The target was the phage head closure protein from Epibacterium ulvae.

Target sequence: MHLIERVEFHSPLEERDRLGGRKPRWNSEFPTRAAFQYLRGGEKVLAGRIAGTQTLIATIRKSDLSDGVENSWMMLDRATGKEYAIRGIEPNRDKPRQYLDILCETVT

Starting nanobody, numbered sequentially along the chain: QVQLVESGGGLVQAEGSLRLSCLVSGDISDLYTLGWYRQAPGKQREFVARILDDDTTNYADSVRGRFTISKDNSKKTLYLQMGSLQPEDTAVYYCRLRADGDYWGQGTQVTVSS

Predicted structure:
Amino acid sequence: MHLIERVEFHSPLEERDRLGGRKPRWNSEFPTRAAFQYLRGGEKVLAGRIAGTQTLIATIRKSDLSDGVENSWMMLDRATGKEYAIRGIEPNRDKPRQYLDILCETVT
Amino acid sequence: QVQLVESGGGLVQAEGSLRLSCLVSGDISDLYTLGWYRQAPGKQREFVARILDDDTTNYADSVRGRFTISKDNSKKTLYLQMGSLQPEDTAVYYCRLRADGDYWGQGTQVTVSS
């Protein structure tokens, strides 16, 4: 497994200014390396892309840090600046003690 | 073994300045987050500032514009330059490293008198 992508995991942070306006949304928790698998099925994509959404599986190494990631968190791709919502977290099917698979979906 | 040692705390008058240092020893990943947290008596530990391996920085709203986080990679040292200090900044300040583990220093006391 080649973990070549650089990502950051961000936890939710809800703060408001004095008028309830602009708020910091995210607390940057840690960076790590990931492998991306873009989810595209030829037949299941016949109607075109899911509107405004790109889905991928990010595989990362299990650690005390990554074991703390939750579905409410966000993953930032450092190379592109794209933000991904986390929809699911499961042990890797092939190497469940070593890796996590994180189902990620672009934030519009 | 990763170890973090804070220094530079002390007693300072309001509106004064202090510079905290955190020496990082041991082998660490090239991807990391270094940060400062603080805990006042009777309160929960709170985030102050962080700097990532790529020099990206974030600050708590309560310190933005007054505090500056920086690092010196050759000295393996994290800094916090604290200006315009107020009595509400009185706390134990902790250095934190998040890399292939989560590490904390022992803390350094900062006391701001009015």

None of these binders was made or tested, so every structure and binding effect described is a prediction.

Step 1 was Y32P/D54R. The binder's Tyr32, in CDR1, grazed target Pro31, while its Asp54, in CDR2, formed a salt bridge with target Arg78 and lay near the like-charged Glu8. Once these replacements were made, the predicted interaction was severely undermined. No reliable pose emerged. Proline may have distorted the loop, or arginine may have repelled target Arg78. The starting design remained the current lead.

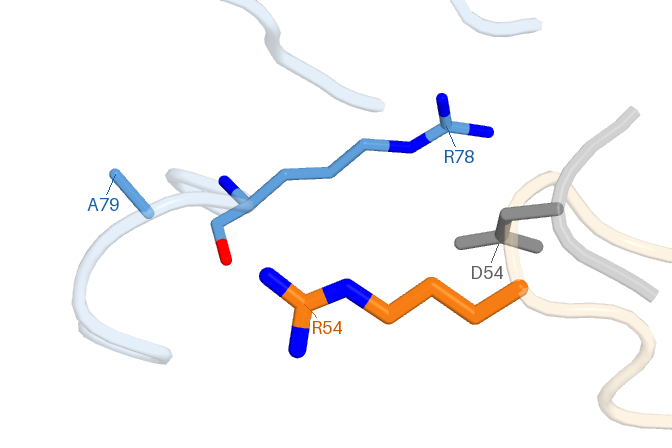
D54R beside target Arg78 and Ala79, overlaid on the earlier pose, with the old side chain gray, the new one orange and target residues blue. Here and below, any dashes link polar atoms that lie close in one sampled model; the text counts only contacts that most of the models share.

Step 2, Y32W, enlarged the CDR1 ring that brushed target Pro31. The computed binding call was a loss, and the lead stood. The variant could not be placed with confidence. Since tyrosine hardly touched the target, the bulkier indole may have disturbed the binder's own loop.

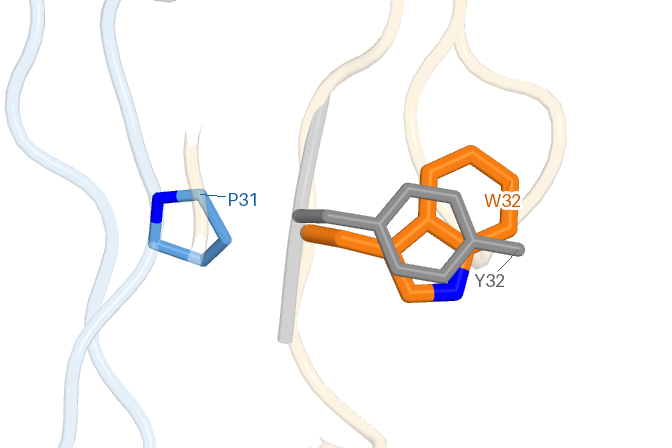
Y32W next to target Pro31.

Step 3, Y32F, removed only the hydroxyl from that tyrosine at the edge of target Pro31. The binder was predicted to engage the target about as tightly as the current lead did. Phenylalanine made the same glancing contact, suggesting that the ring mattered more than its hydroxyl. Tyrosine was kept.

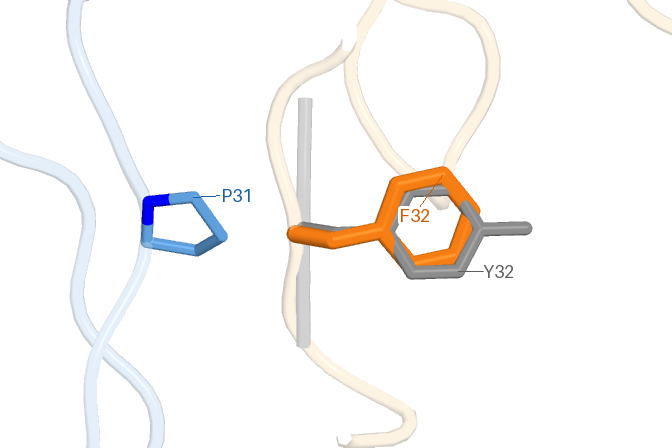
Y32F next to target Pro31.

Step 4 was L31P/Y32I. In CDR1, Leu31 packed against the target strand at Pro31, Thr32 and Arg33, and Tyr32 skimmed target Pro31. The pair left the modelled hold looser and was dropped. The pose became uncertain. Proline and β-branched isoleucine both restrict the backbone, so either could have reshaped the loop.

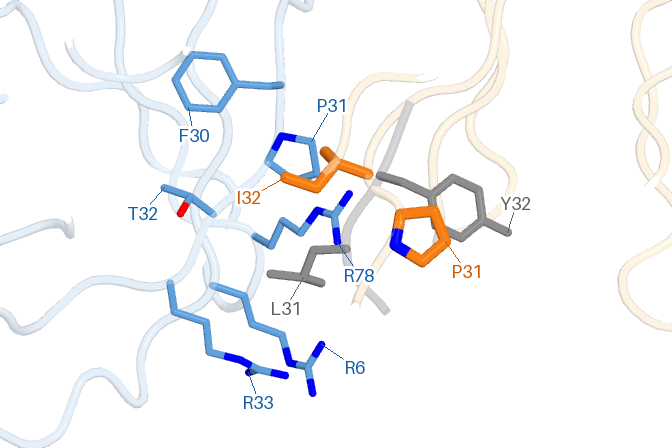
L31P/Y32I overlaid on the earlier pose, near target Pro31, Thr32 and Arg33.

Step 5, L31W/D53Y, replaced the leucine lying on target Pro31 to Arg33 and the CDR2 aspartate paired with target Arg78. The pair was annotated as reducing predicted affinity, and the lead was unchanged. There was no dependable pose to inspect. Crowding by tryptophan and loss of the salt bridge were both plausible causes.

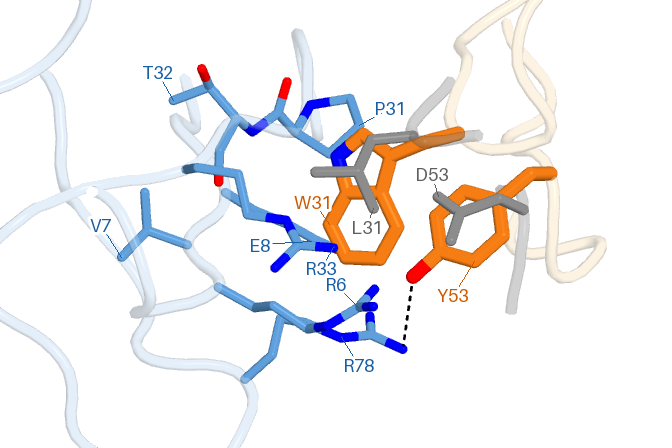
L31W/D53Y with target Arg6, Pro31, Arg33 and Arg78.

Step 6 was L31D/R98K. Binder Leu31 rested on target Pro31 to Arg33, and Arg98, in CDR3, formed a salt bridge with target Glu29 and packed against the helical Leu65. With both replacements made, the computed interaction was greatly weakened, and neither was kept. The binder found no convincing placement. Aspartate gave up hydrophobic surface and lysine offered less reach than arginine, but their effects could not be separated.

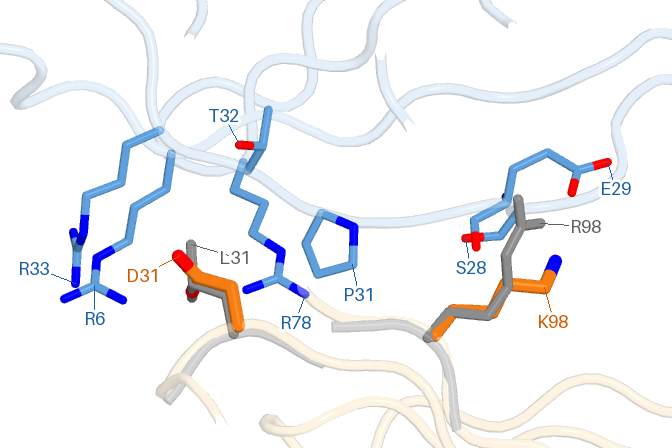
L31D/R98K overlaid on the earlier pose, near target Glu29, Pro31 and Arg33.

Step 7, D30L/Y32H, changed the CDR1 aspartate paired with target Arg33 and the tyrosine grazing target Pro31. The predicted binding call was a large loss, so the lead stayed. No pose could be trusted. Leucine could not form the salt bridge, and histidine was a smaller, more polar ring; either may have contributed.

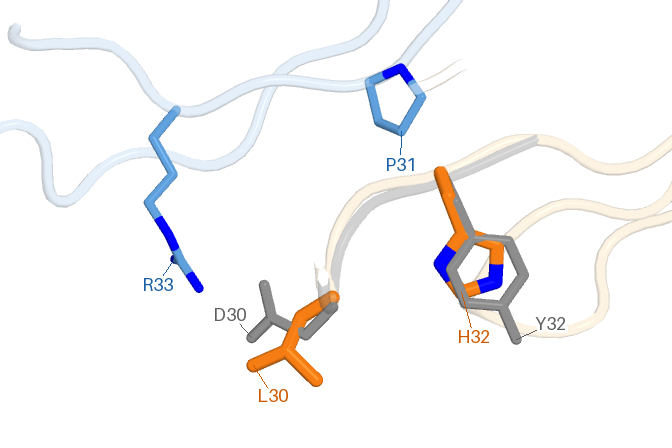
D30L/Y32H overlaid on the earlier pose, with target Pro31 and Arg33.

Step 8, D53M, altered only the CDR2 aspartate that paired with target Arg78. This binder was expected to engage the target less tightly than the current lead, and was set aside. Its placement was unresolved. Both uncharged residues tried here had appeared in weaker designs, suggesting that the arginine needed an acidic partner.

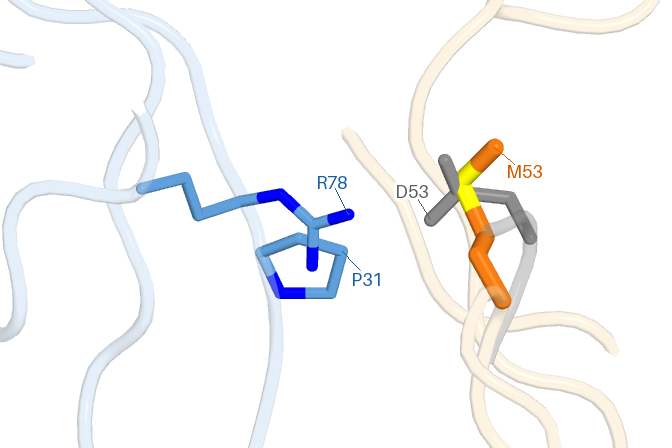
D53M with target Pro31 and Arg78.

Step 9, L31Y, put an aromatic ring where binder Leu31 packed on target Pro31, Thr32 and Arg33. It left the predicted hold much looser, and leucine was retained. No credible pose was obtained. Together with the earlier variants at this position, the result suggested a snug site suited to a medium-sized aliphatic side chain.

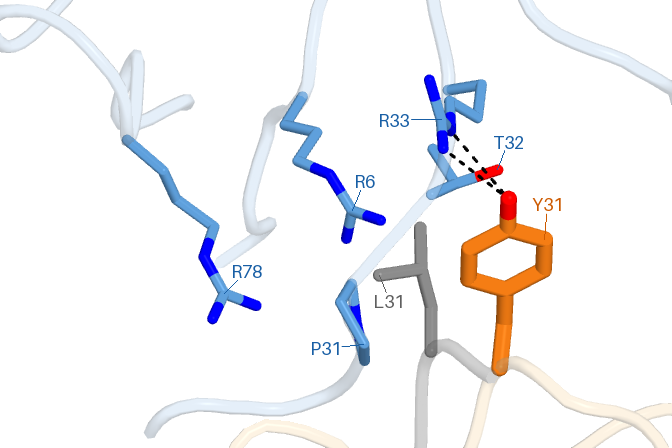
L31Y among target Arg6, Pro31, Thr32, Arg33 and Arg78.

Step 10 was N58K, in CDR2, where asparagine made only faint contact with target Ser28. The computed annotation was affinity-enhancing, and this variant became the current lead. Lys58 formed a hydrogen bond with target Asn27, and binder Leu31 gained packing against target Arg6. The longer side chain probably reached polar groups that asparagine could not, and its charge may have suited the nearby target Glu29.

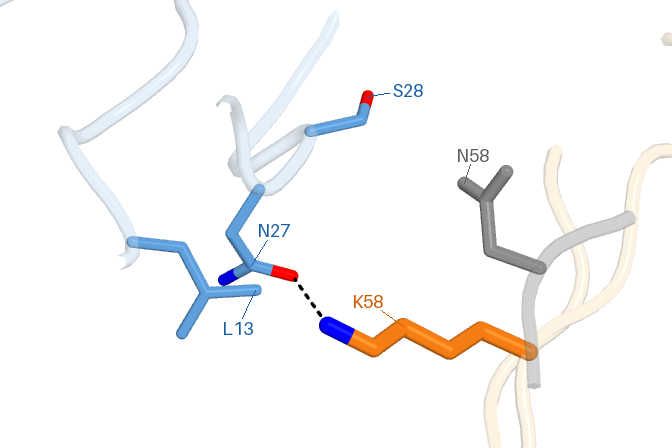
N58K with target Leu13, Asn27 and Ser28.

Step 11, R98E, reversed a charge in CDR3. In the current lead, Arg98 formed a salt bridge and a backbone hydrogen bond with target Glu29 and packed on Leu65. Once the replacement was made, the modelled interaction was undermined, and the lead stood. Glu98 kept the packing and hydrogen-bonded to target Ser63. Binder Arg50 took up target Glu29 and binder Asp30 paired with target Arg6, but Lys58 lost its bond to target Asn27. In this background, the new contacts apparently did not repay those lost.

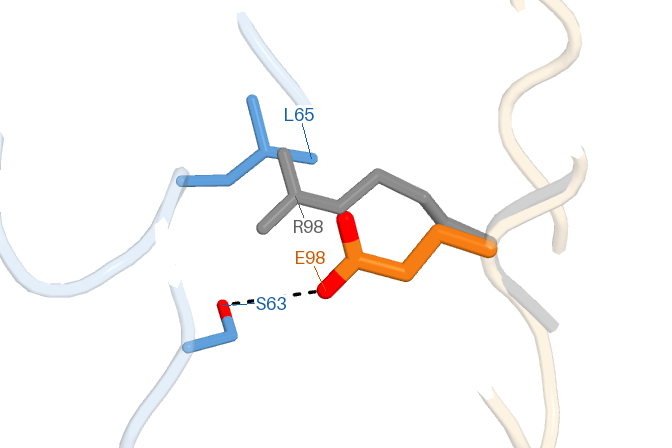
R98E near target Ser63 and Leu65, with the old binder overlaid on the new pose.

Step 12 was D54S/R98E. Binder Asp54 sat between an attractive target Arg78 and a repulsive Glu8, while Arg98 held target Glu29 and Leu65. The predicted binding call was a gain, and both replacements entered the current lead. The pose shifted. Ser54 lightly touched target Glu8 and Arg78, and Glu98 packed on Leu65. The binder's Asp30 paired with target Arg6, its Arg50 paired with Glu29 and its Leu52 gained packing on Ser28, although Lys58 again lost target Asn27.

Since R98E alone had been unfavorable, D54S made the difference, perhaps by relieving repulsion from target Glu8 and letting the binder settle. Serine was never tried without Glu98, so the benefit may have required both.

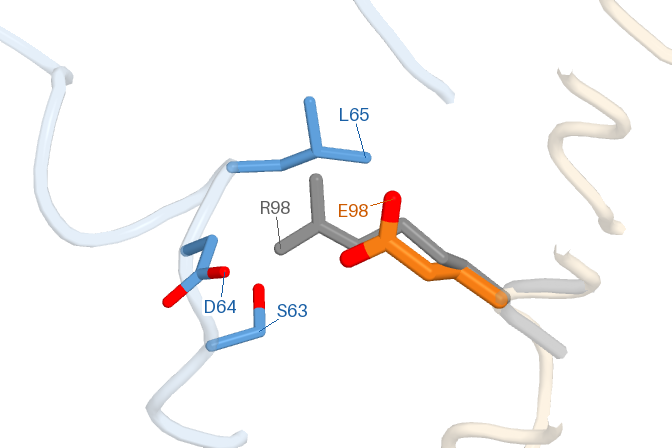
R98E near target Ser63, Asp64 and Leu65, with the old binder overlaid on the new pose.

Step 13, Y32V, shrank the CDR1 residue that still only brushed target Pro31. The binder was predicted to engage the target far less tightly than the current lead, which was retained. Valine made a similar light contact, but the neighboring Leu31 lost its packing on target Pro31. Only phenylalanine had stood in for tyrosine without cost, so a six-membered ring probably supported the loop and positioned Leu31.

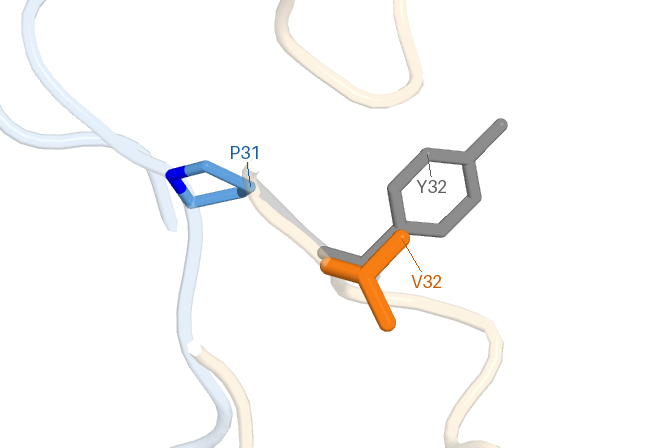
Y32V next to target Pro31.

Step 14 was A99T, at a CDR3 position with no persistent target contact. It left the computed hold about as it was. Threonine likewise stayed clear of the target, which probably explained the indifference, and it was not carried forward.

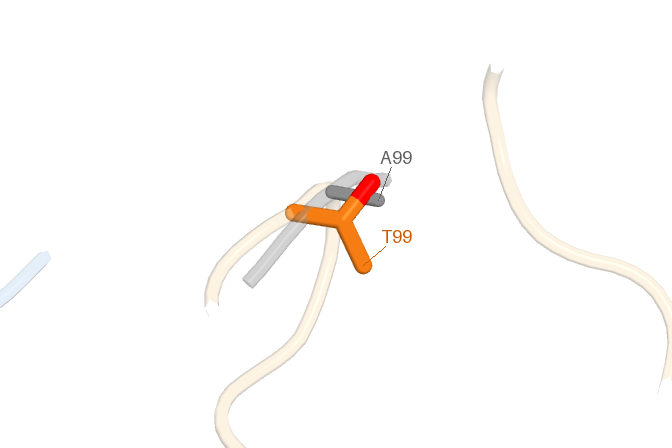
A99T, with no target residue close enough to be drawn.

Step 15, T33V, exchanged a hydroxyl for a methyl group in CDR1, where threonine packed against target Leu65. The replacement was annotated as enhancing predicted affinity and joined the current lead. Val33 kept that contact and also packed on target Phe30. A fully nonpolar side chain of the same shape probably suited this hydrophobic patch better, with no hydroxyl to bury.

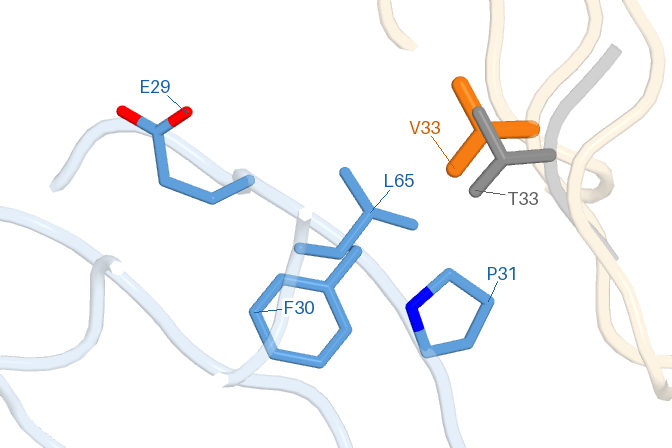
T33V with target Glu29, Phe30, Pro31 and Leu65.

Step 16 was L31D on its own. Binder Leu31 now packed against target Arg6, Pro31, Thr32 and Arg33. With aspartate in place, the predicted interaction was weakened, and the lead was unchanged. Asp31 formed salt bridges with target Arg6, Arg33 and Arg78 and still packed on Arg6 and Pro31. However, packing on target Thr32 and Arg33 disappeared, as did binder Asp30's bridge to Arg33. The new charge may have competed with its neighbor while paying a desolvation cost that leucine avoided.

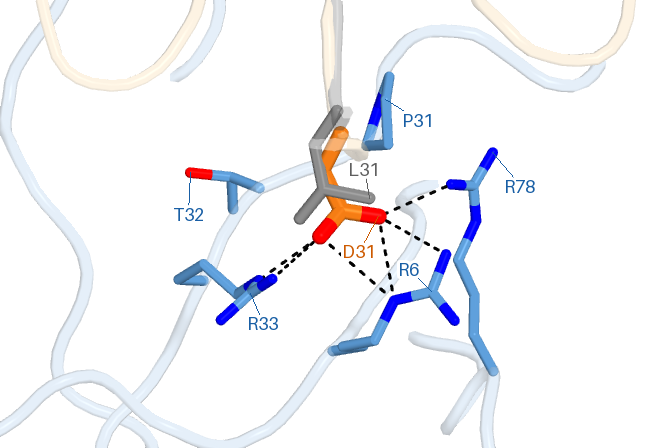
L31D among target Arg6, Pro31, Thr32, Arg33 and Arg78.

Step 17 was S29Y/L52W. In CDR1, Ser29 just reached target Arg33, and in CDR2, Leu52 lay along the target strand from Ser28 to Pro31. The computed binding call was a large loss, and neither replacement was kept. Tyr29 made no lasting contact, while Trp52 retained the strand packing and added packing and a hydrogen bond with target Glu8. The pose moved: binder Val33 traded target Phe30 and Leu65 for Pro31, Leu31 lost target Arg33, and Arg50 gained target Leu65 and the Glu29 backbone. The indole may have levered CDR1 out of place, though a role for the tyrosine could not be excluded.

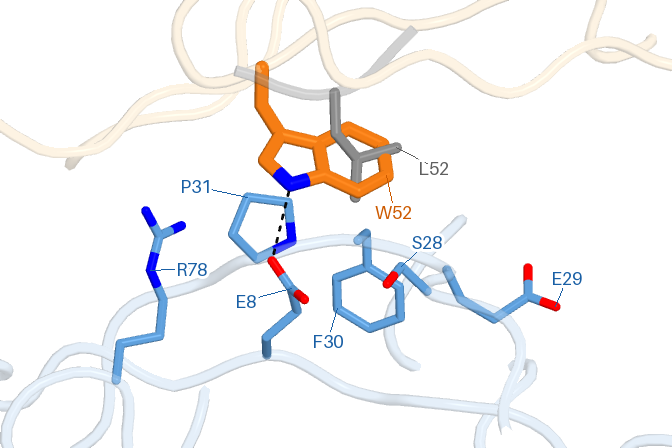
L52W with target Glu8, Ser28 to Pro31 and Arg78.

The best design was the lead from step 15, carrying T33V/D54S/N58K/R98E. It had a confidently modelled interface and was predicted to bind far better than the starting nanobody.

Its sequence: QVQLVESGGGLVQAEGSLRLSCLVSGDISDLYVLGWYRQAPGKQREFVARILDSDTTKYADSVRGRFTISKDNSKKTLYLQMGSLQPEDTAVYYCRLEADGDYWGQGTQVTVSS

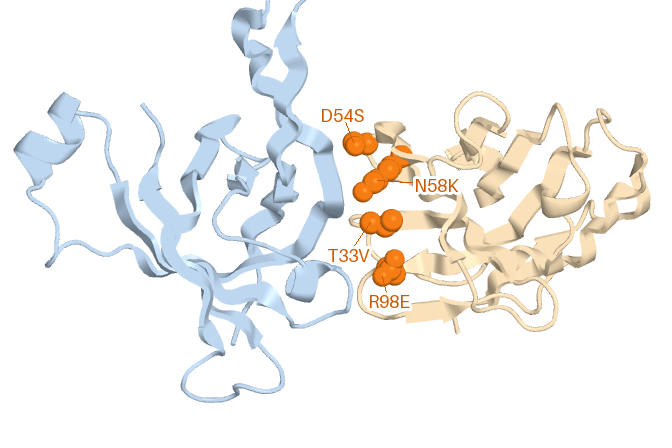
The final complex, with the target pale blue, the binder pale orange and side chains that differ from the start as orange spheres.

Overall, the predictions favored compact hydrophobic side chains along the target strand from Ser28 to Arg33. Binder Leu52 covered target Ser28 to Pro31, Leu31 covered target Pro31 to Arg33 and Arg6, and Val33 met target Phe30 and Leu65. Binder position 32 needed tyrosine or phenylalanine despite its slight contact.

Around this core, the models favored complementary charges: acidic binder Asp30 for target Arg6 and Arg33, Asp53 for target Arg78, and basic Arg50 and Lys58 for target Glu29, with which both paired in the final model. In CDR3, Arg96 paired with target Asp64 and Asp100 with target Arg61, although neither was varied. Small, neutral Ser54 near target Glu8 was favored together with Glu98 against target Leu65.

The predictions argued against bulk or negative charge at binder position 31, a larger or nonaromatic residue at 32, loss of the acid at 53, and Glu98 without Ser54. Designs with proline in CDR1, leucine at 30 or tryptophan at 52 also fared poorly, though each carried a second replacement. Additional salt bridges or hydrogen bonds did not improve predicted binding when they came at the expense of the core packing.